# Binder design against a HesA/MoeB/ThiF family protein

A tyrosine stood on a strand at the binding site, offering a ring for packing and a hydroxyl for hydrogen bonding. It belonged to the target, a HesA/MoeB/ThiF family protein from Sulfolobaceae, whose partner here was a 64-residue minibinder. All structures and effects on binding came from computed models of the complex, not from measurement.

Target sequence: MERYSRQLLVLGIETQRKLKDLKVTVVGCGALGSTLTELLARLGVGHIRVIDADIVELSNLHRTHLFTEKDIGKPKAIVCKERAKEINNEIEVDTITDIIDENNVESLIEGSDYVFDALDNLYFRLLLNDACVKHSIPLIYGGVMSEYSSVKLILPKKNACLSCFLNYEGDEENVCETIGTLDTVVTITASIQVQLMLNHIRGIEDNYLYYIDVKNMRFDKINIERNEKCQACSLHEFKFLHGKEQKPNCGIIRIDNKILKNEFSIEKRNNELIICYSNGKCFKKVSR

Starting binder: SRYEEAKRLYEYAKKKGLLPPYIKEQLEEIIEKIEKGEYSEEERENKISFMIAILHEVIFRHRR

Folding the sequences together gives this model.
């Protein structure tokens, strides 16, 4: 326990032992996900699963703590694992080079004590929310926009889930936009996400949406009551998990691959990148 | 003022169809009570903070 000697003065040995036995799944390994992975590794979380199909690009580097210029072109999830093991060689890190969908999300989060939402698209957040609520797995929501931060601990069927207060309309105006992000806001958001997990391990059932206007140093705690008619946590319709909502047609997209590949590859075709992994799964994304 | 900002965000989100009914009902009740002067000063400021936070949340997540 020498690694954690100063941390033990704050958390105590019993909490540290709980962290050692903890399984956490981080969905997304970009700005929030790479920072979350770093913090969880330093904290001593015994098992971390990281899920991301994307590769490191130059445009990521201003807000991704675990990535450096030498990582450009490498899978984000793999780099996250490598850096987490360099930070703390006592933990286990597992990687899934894939995107979540209605067919895989339940199996990907199976056995998790906590799931971290580090996604950047509402459809996928609500899909993850459906899966976590269905299986009663705590979900720690984090969202950033410009200089604003939002964080909420979702305790399935005990407090408001994402579907209680967020609406999804699958029309063209709901589709992905490029928005500004800032690393200070990302770092604050990830730190609060991890702190909410720590608090919950220590017996605190936090029910607030934390909303932070970072530029103006305004920190608000917002009470959102569980919606008794919520499609996910009250009615258990699980619309996203059951494939009833239209998927976005932008960002990183799984493509059909009829040929198994034994190696990771990236091919640029016009304004698209084709990324294939050794397990035969391939993806495309818009190249700038 | 912050209330005028909250009202502008509300009208935008309403026009774009972004408000879940559960949230819309709460915002409408808050607006009605503020305009009738039914909140204490402290309670009024807390409700305006709620409005701004939830409206930003709804609007910002819609874009991503």
């Amino acid at each position: 326990m020498e690694r954690y000697s100063r941390q033990l003065l704050v958390l105590g040995i019993e909490t540290q032992r709980k962290l050692k036995d903890l399984k956490v799944t981080v969905v997304g390994c970009g700005a929030l996900g790479s920072t979350l992975t770093e913090l969880l590794a330093r904290l001593g979380v015994g098992h971390i699963r990281v899920i991301d199909a994307d590769i490191v690009e130059l445009s990521n580097l201003h807000r991704t703590h675990l990535f450096t210029e030498k990582d450009i072109g490498k899978p984000k999830a793999i780099v996250c694992k490598e850096r987490a093991k360099e930070i703390n060689n006592e933990i286990e890190v597992d990687t899934i080079t894939d995107i979540i969908d209605e067919n895989n999300v339940e199996s990907l989060i199976e056995g998790s004590d906590y799931v971290f939402d580090a996604l950047d698209n509402l459809y996928f957040r609500l899909l993850l929310n459906d899966a976590c609520v269905k299986h009663s797995i705590p979900l720690i929501y984090g969202g950033v926009m410009s200089e604003y931060s939002s964080v909420k601990l979702i305790l399935p069927k005990k407090n408001a889930c994402l579907s209680c207060f967020l609406n999804y309309e699958g029309d063209e105006e709901n589709v992905c936009e490029t928005i500004g992000t800032l690393d200070t806001v990302v770092t604050i958001t990830a730190s609060i996400q991890v702190q909410l997990m720590l608090n919950h391990i220590r017996g605190i059932e936090d029910n607030y949406l934390y909303y932070i206007d970072v530029k103006n140093m305004r920190f608000d705690k917002i009470n959102i009551e569980r919606n008794e008619k919520c499609q996910a946590c009250s009615l258990h319709e699980f619309k996203f998990l059951h494939g009833k909502e239209q998927k976005p047609n932008c960002g990183i997209i799984r493509i059909d691959n009829k040929i198994l590949k034994n190696e990771f590859s990236i091919e640029k075709r016009n304004n698209e990148l084709i990324i294939c992994y050794s397990n035969g799964k391939c993806f495309k994304k818009v190249s700038r | 003022s912050r209330y005028e900002e909250a009202k502008r965000l509300y009208e935008y989100a309403k026009k774009k169809g972004l408000l879940p009914p559960y949230i819309k009902e709460q915002l409408e009740e808050i607006i009605e009570k503020i305009e009738k002067g039914e909140y204490s000063e402290e309670e009024r400021e807390n409700k305006i903070s709620f409005m701004i936070a939830i409206l930003h949340e709804v609007i910002f997540r819609h874009r991503r």

The tyrosine was Tyr211. In what follows, residues numbered up to 64 belong to the binder and higher numbers to the target. Each variant was compared with the parent sequence, meaning the best design up to that point.

## The second helix and its surroundings

Pro20Leu was computed to be favorable. In the loop before the binder's second helix, proline had rested on the target's Leu166 and Asn167. Leucine kept both and also reached Phe165, probably covering more nonpolar surface. This variant became the parent sequence.

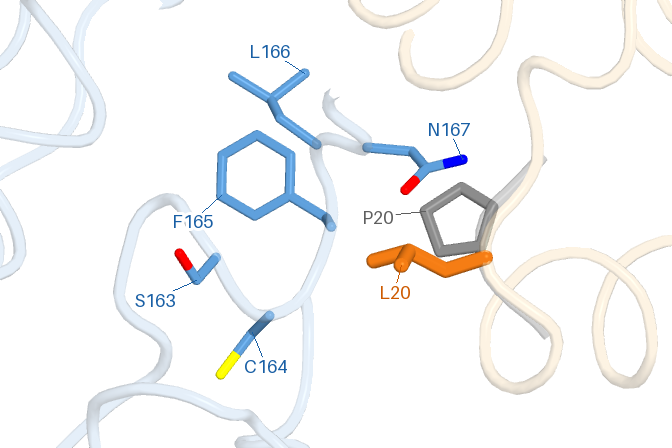
Pro20Leu beside Phe165, Leu166 and Asn167, with the old side chain in gray, the new one in orange and target residues in blue. Only one of the repeated predictions is pictured each time, with dashes for its possible hydrogen bonds; a bond that most other predictions lack is treated as absent in the text.

Tyr22Glu with Glu57Lys scored far below the parent sequence and was dropped. Tyr22 had hydrogen-bonded to the backbone of Glu225 and Arg226, and Glu57, on the third helix, to Tyr141 and Ser150. The variant could not be placed reliably on the target, and either the lost ring or the reversed charge could have been responsible.

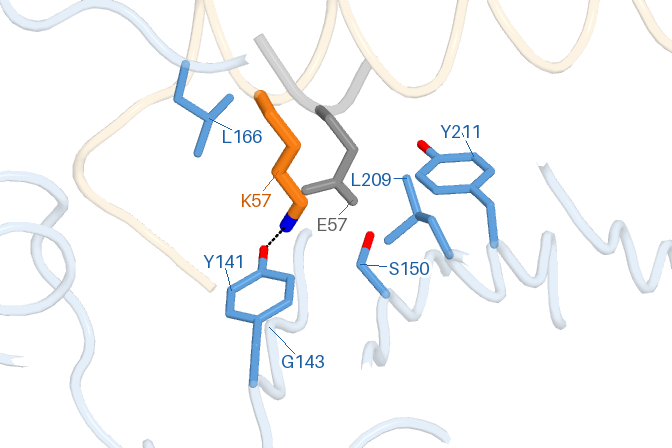
Glu57Lys with target residues including Tyr141, Ser150 and Leu209.

Tyr22Trp with Ile52Leu was predicted to be beneficial. Tryptophan traded the tyrosine's hydrogen bonds for one to the Cys164 backbone, and its larger ring lay against Cys164, Asn227, Lys229 and Cys230. Leu52 met Tyr211, whereas isoleucine had lacked a lasting contact. The binder also shifted, bringing Asn46 to Asp220 and Lys221 while Ile54 drew away from Phe165. Both edits were carried forward, though their contributions could not be separated.

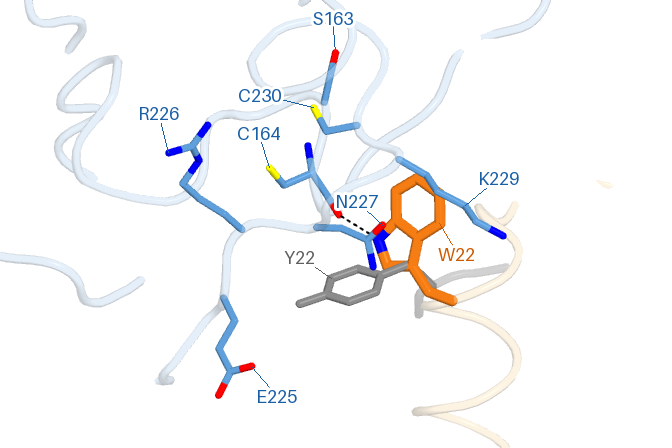
Tyr22Trp among Cys164, Asn227, Lys229 and Cys230.

Trp22Phe with Arg63Ile was computed to be unfavorable, and neither edit was kept. Phenylalanine, lacking the indole NH, lost the Cys164 bond and lay along Glu225, Arg226 and Asn227. In the binder's tail, Arg63 had touched Met145, made a backbone-to-backbone hydrogen bond with Asp120 and bonded to the Val144 backbone. Isoleucine held no consistent contact, so both edits removed plausible anchors.

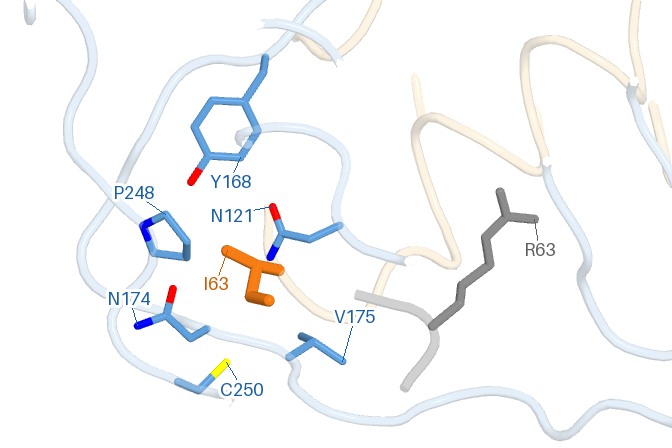
Arg63Ile near Asn121, Tyr168 and Val175, with the old binder superimposed on the new pose.

## The third helix and the loops

Tyr39Phe was predicted to be neutral and was not adopted. Neither ring at this loop position engaged the target consistently, so the hydroxyl apparently had no role at the interface.

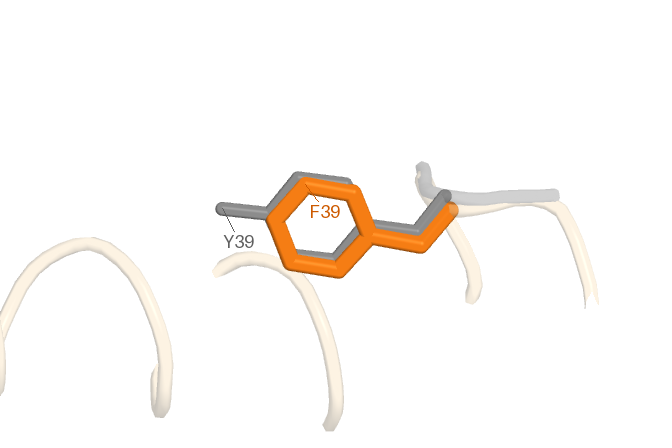
Tyr39Phe, with no target residue near enough to draw.

Asn46Glu was expected to give a weaker binder and was discarded. The asparagine, on the third helix, had hydrogen-bonded to Asp220 and the Lys221 backbone. Glutamate kept neither bond, and the pose moved. An acid facing Asp220 was probably a poor electrostatic match.

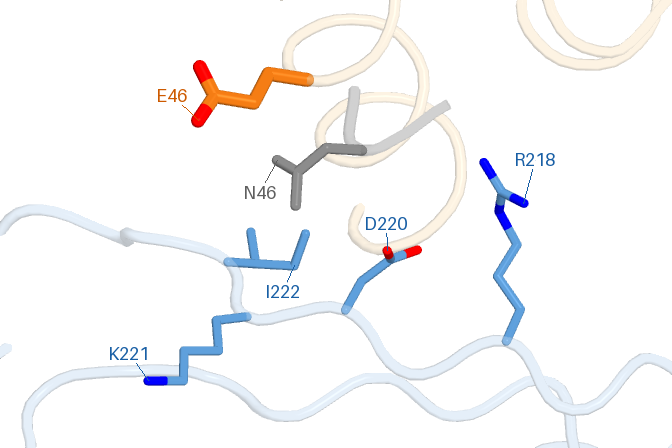
Asn46Glu near Asp220 and Lys221.

Ser49Ala scored level with the parent sequence, which stayed in place. Alanine lost the serine's hydrogen bond to Asp220 but still fitted against Tyr211 and Asp220, while the binder's Arg2 gained a salt bridge to Asp213. A small side chain seemed sufficient.

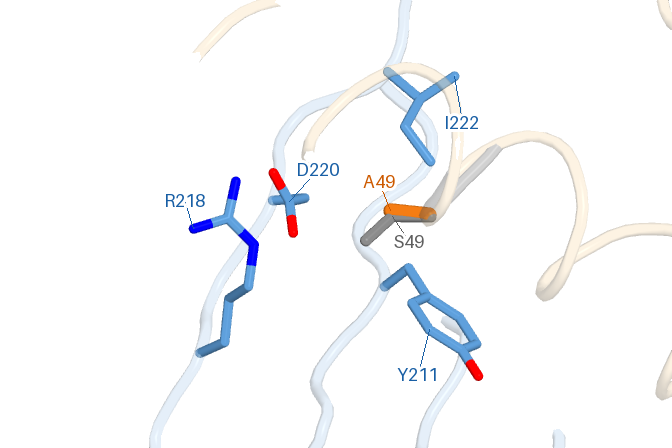
Ser49Ala beside Tyr211 and Asp220.

Leu20Phe was predicted to be strongly deleterious and was rejected. The ring retained leucine's contacts with Phe165, Leu166 and Asn167 and added Cys164, but the binder's Trp22 lost its packing on Cys164 and Cys230. The bulkier residue may have crowded its neighbor out.

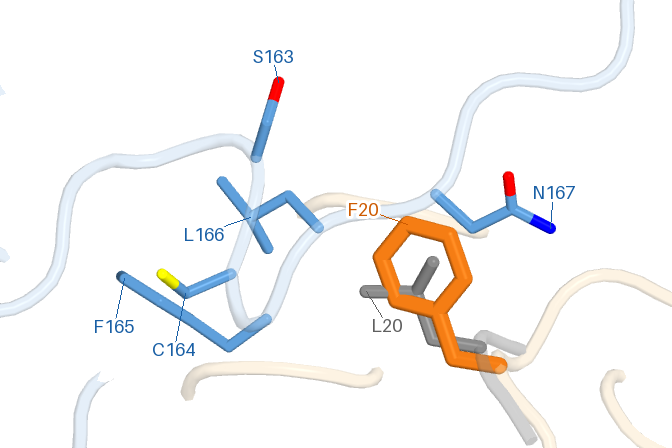
Leu20Phe against Cys164, Phe165, Leu166 and Asn167.

Phe60Tyr with Arg63Lys was computed to be neutral and was not retained. Tyrosine covered Met145 and Ile179 as phenylalanine had. Lysine lost the bond to Val144 but preserved the Asp120 backbone pairing and the Met145 contact. Another long, basic side chain thus appeared acceptable, even near the positive Arg125.

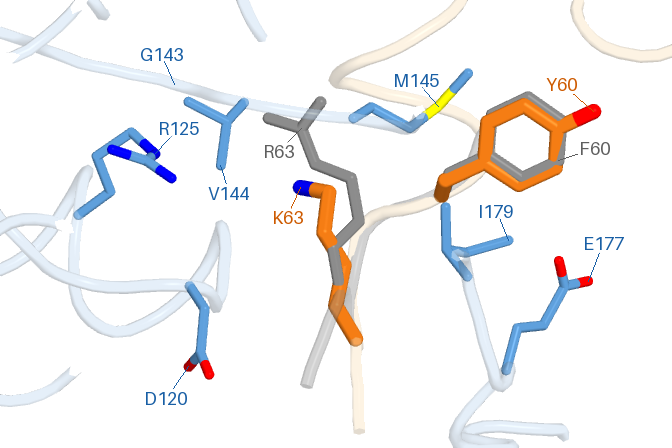
Arg63Lys and Phe60Tyr near Asp120, Arg125, Met145 and Ile179.

Ala53Gly with Arg63Gln scored below the parent sequence and was set aside. Ala53 had sat against Tyr211, which glycine only grazed, and glycine also tends to destabilize helices. Glutamine lost arginine's hydrogen bonds and merely brushed Met145, Val175 and Glu177. The binder moved, breaking the Asn46 bonds, and either edit could have contributed.

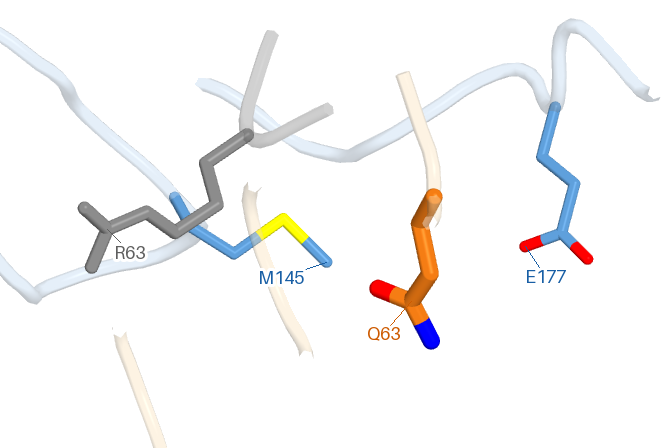
Arg63Gln near Met145 and Glu177, with the old binder overlaid on the new pose.

Leu20Ile with Trp22Tyr was expected to bind more weakly and was not kept. Isoleucine, branched closer to the backbone, lost Leu166. Tyrosine touched only Asn227, giving up tryptophan's Cys164 bond and broader packing. Both changes thinned the coverage of this patch.

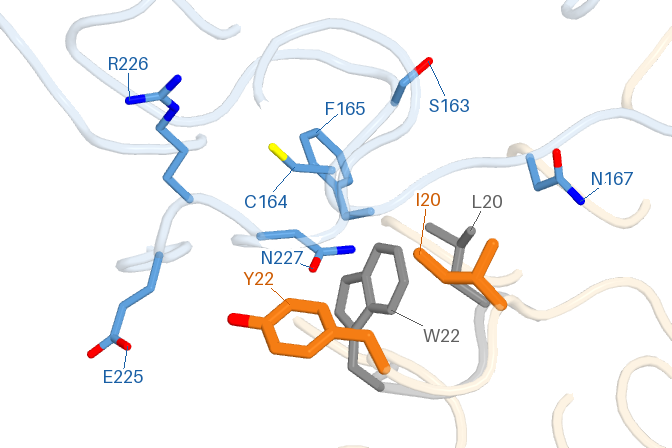
Trp22Tyr and Leu20Ile near Cys164, Phe165, Asn167 and Asn227.

## The sheet face and the binder's tail

Ile54Leu with Arg63His was computed to be unfavorable, leaving the parent sequence unchanged. Leucine pressed on Phe165, which isoleucine had only skimmed. Histidine lay against Met145, Glu177 and Ile179 without arginine's hydrogen bonds, and the pose shifted at the expense of the Asn46 bonds. The new packing apparently did not make up for these losses.

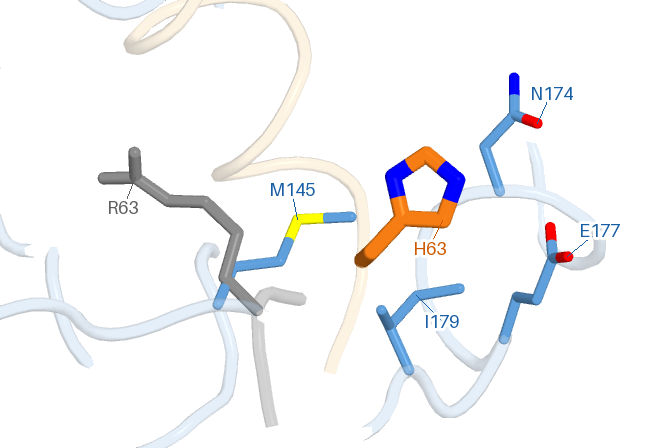
Arg63His near Met145, Glu177 and Ile179, with the old binder superimposed on the new pose.

Arg2Ala with Glu57Tyr was predicted to be highly deleterious and was dropped. No dependable binding pose emerged. Arg2, on the first helix, had merely sat near the like-charged Arg218, whereas Glu57 had formed a salt bridge with Arg125 and a hydrogen bond with Tyr141. Losing the carboxylate was the likelier cause, although it was not tested alone.

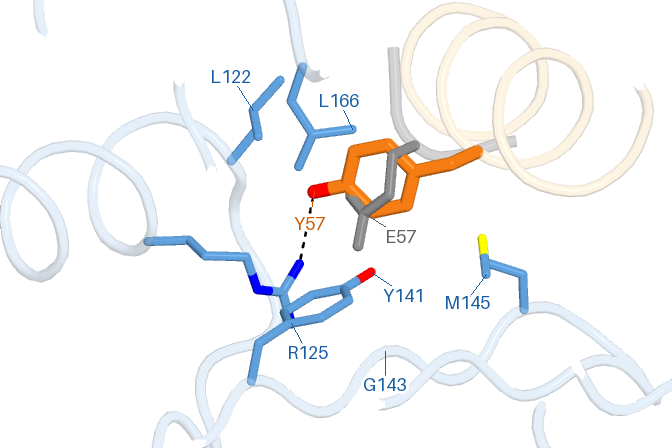
Glu57Tyr among Arg125, Tyr141 and Leu166.

Phe60Tyr by itself scored about the same as the parent sequence and was not adopted. Either ring covered Met145 and Ile179, so the hydroxyl seemed to add little. This also suggested that the earlier pairing with Arg63Lys had not concealed opposing effects.

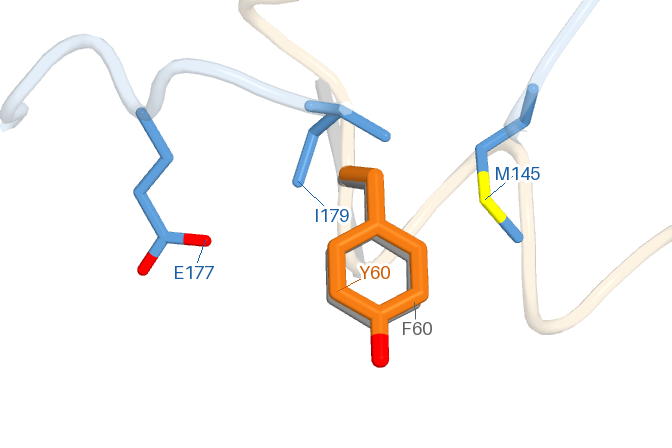
Phe60Tyr beside Met145 and Ile179.

Asn46Lys with Arg61Phe was predicted to be neutral, and the parent sequence was kept. Lysine lost the asparagine's hydrogen bonds. Arg61 had contacted Leu122 and Tyr168, but in a shifted pose phenylalanine settled among Gly143, Val144, Met145, Tyr148, Ser149, Ser150 and Tyr211. That packing may have offset the losses.

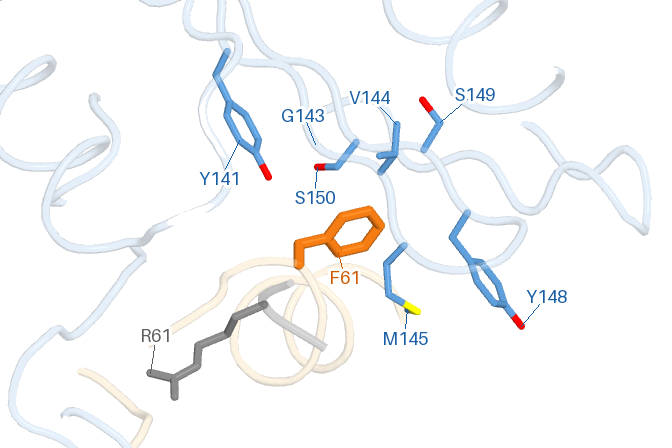
Arg61Phe near Met145, Tyr148 and Ser150, with the old binder overlaid on the new pose.

His56Leu was computed to be strongly unfavorable and was rejected. Histidine, on the third helix, had hydrogen-bonded to Tyr211 while lying against Met145 and Tyr148. Leucine only touched Tyr211, and the binder shifted and lost the Asn46 bonds. The site seemed to need a flat ring that could also hydrogen-bond.

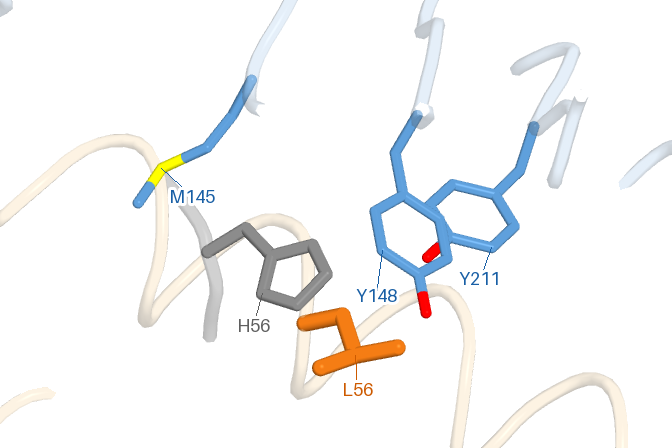
His56Leu among Met145, Tyr148 and Tyr211.

Ile54Lys was expected to give a much weaker binder and was discarded. The models found no convincing placement for it. Isoleucine's light contact with Phe165 and Leu166 did not explain so large an effect, but a charge may have been costly beside these nonpolar residues or may have disturbed the binder's fold.

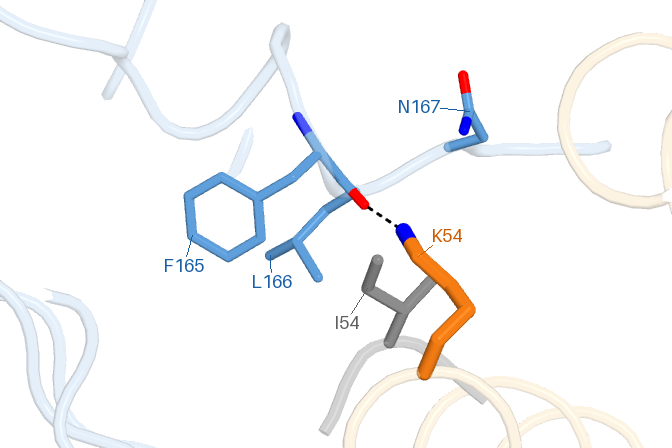
Ile54Lys near Phe165, Leu166 and Asn167.

## The whole interface

The best design carried Pro20Leu, Tyr22Trp and Ile52Leu. It scored far above the starting binder, and its interface was predicted with confidence.

Final binder: SRYEEAKRLYEYAKKKGLLLPWIKEQLEEIIEKIEKGEYSEEERENKISFMLAILHEVIFRHRR

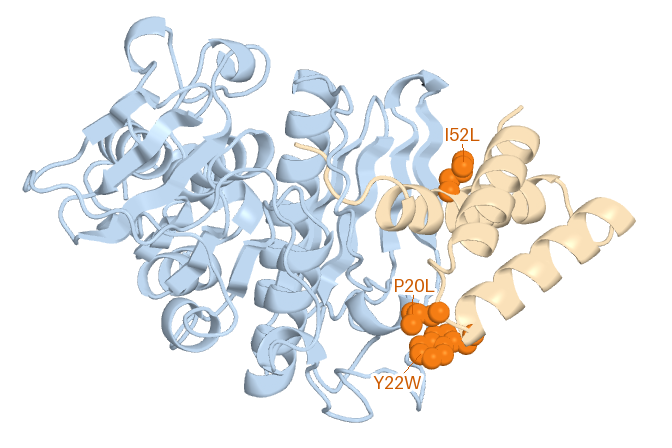
The final complex, with the target in pale blue, the binder in pale orange and side chains that differ from the start as orange spheres.

At the target's Cys164 to Asn167 patch, the predictions favored leucine at binder position 20 and tryptophan at 22, though tryptophan was never tested alone. On the sheet, they favored His56 bonded to Tyr211, with Leu52, Ala53 and a small residue at 49 packed alongside. Glu57 supplied an acid for Arg125 and Tyr141, and every variant replacing it fared badly, always with a second edit. In the tail, phenylalanine or tyrosine suited position 60, and arginine or lysine suited 63.

The predictions argued against phenylalanine at 20, glutamate at 46, lysine at 54 and leucine at 56. Overall, they favored nonpolar side chains sized to leave their neighbors in place, with polar groups positioned to meet specific partners on the target.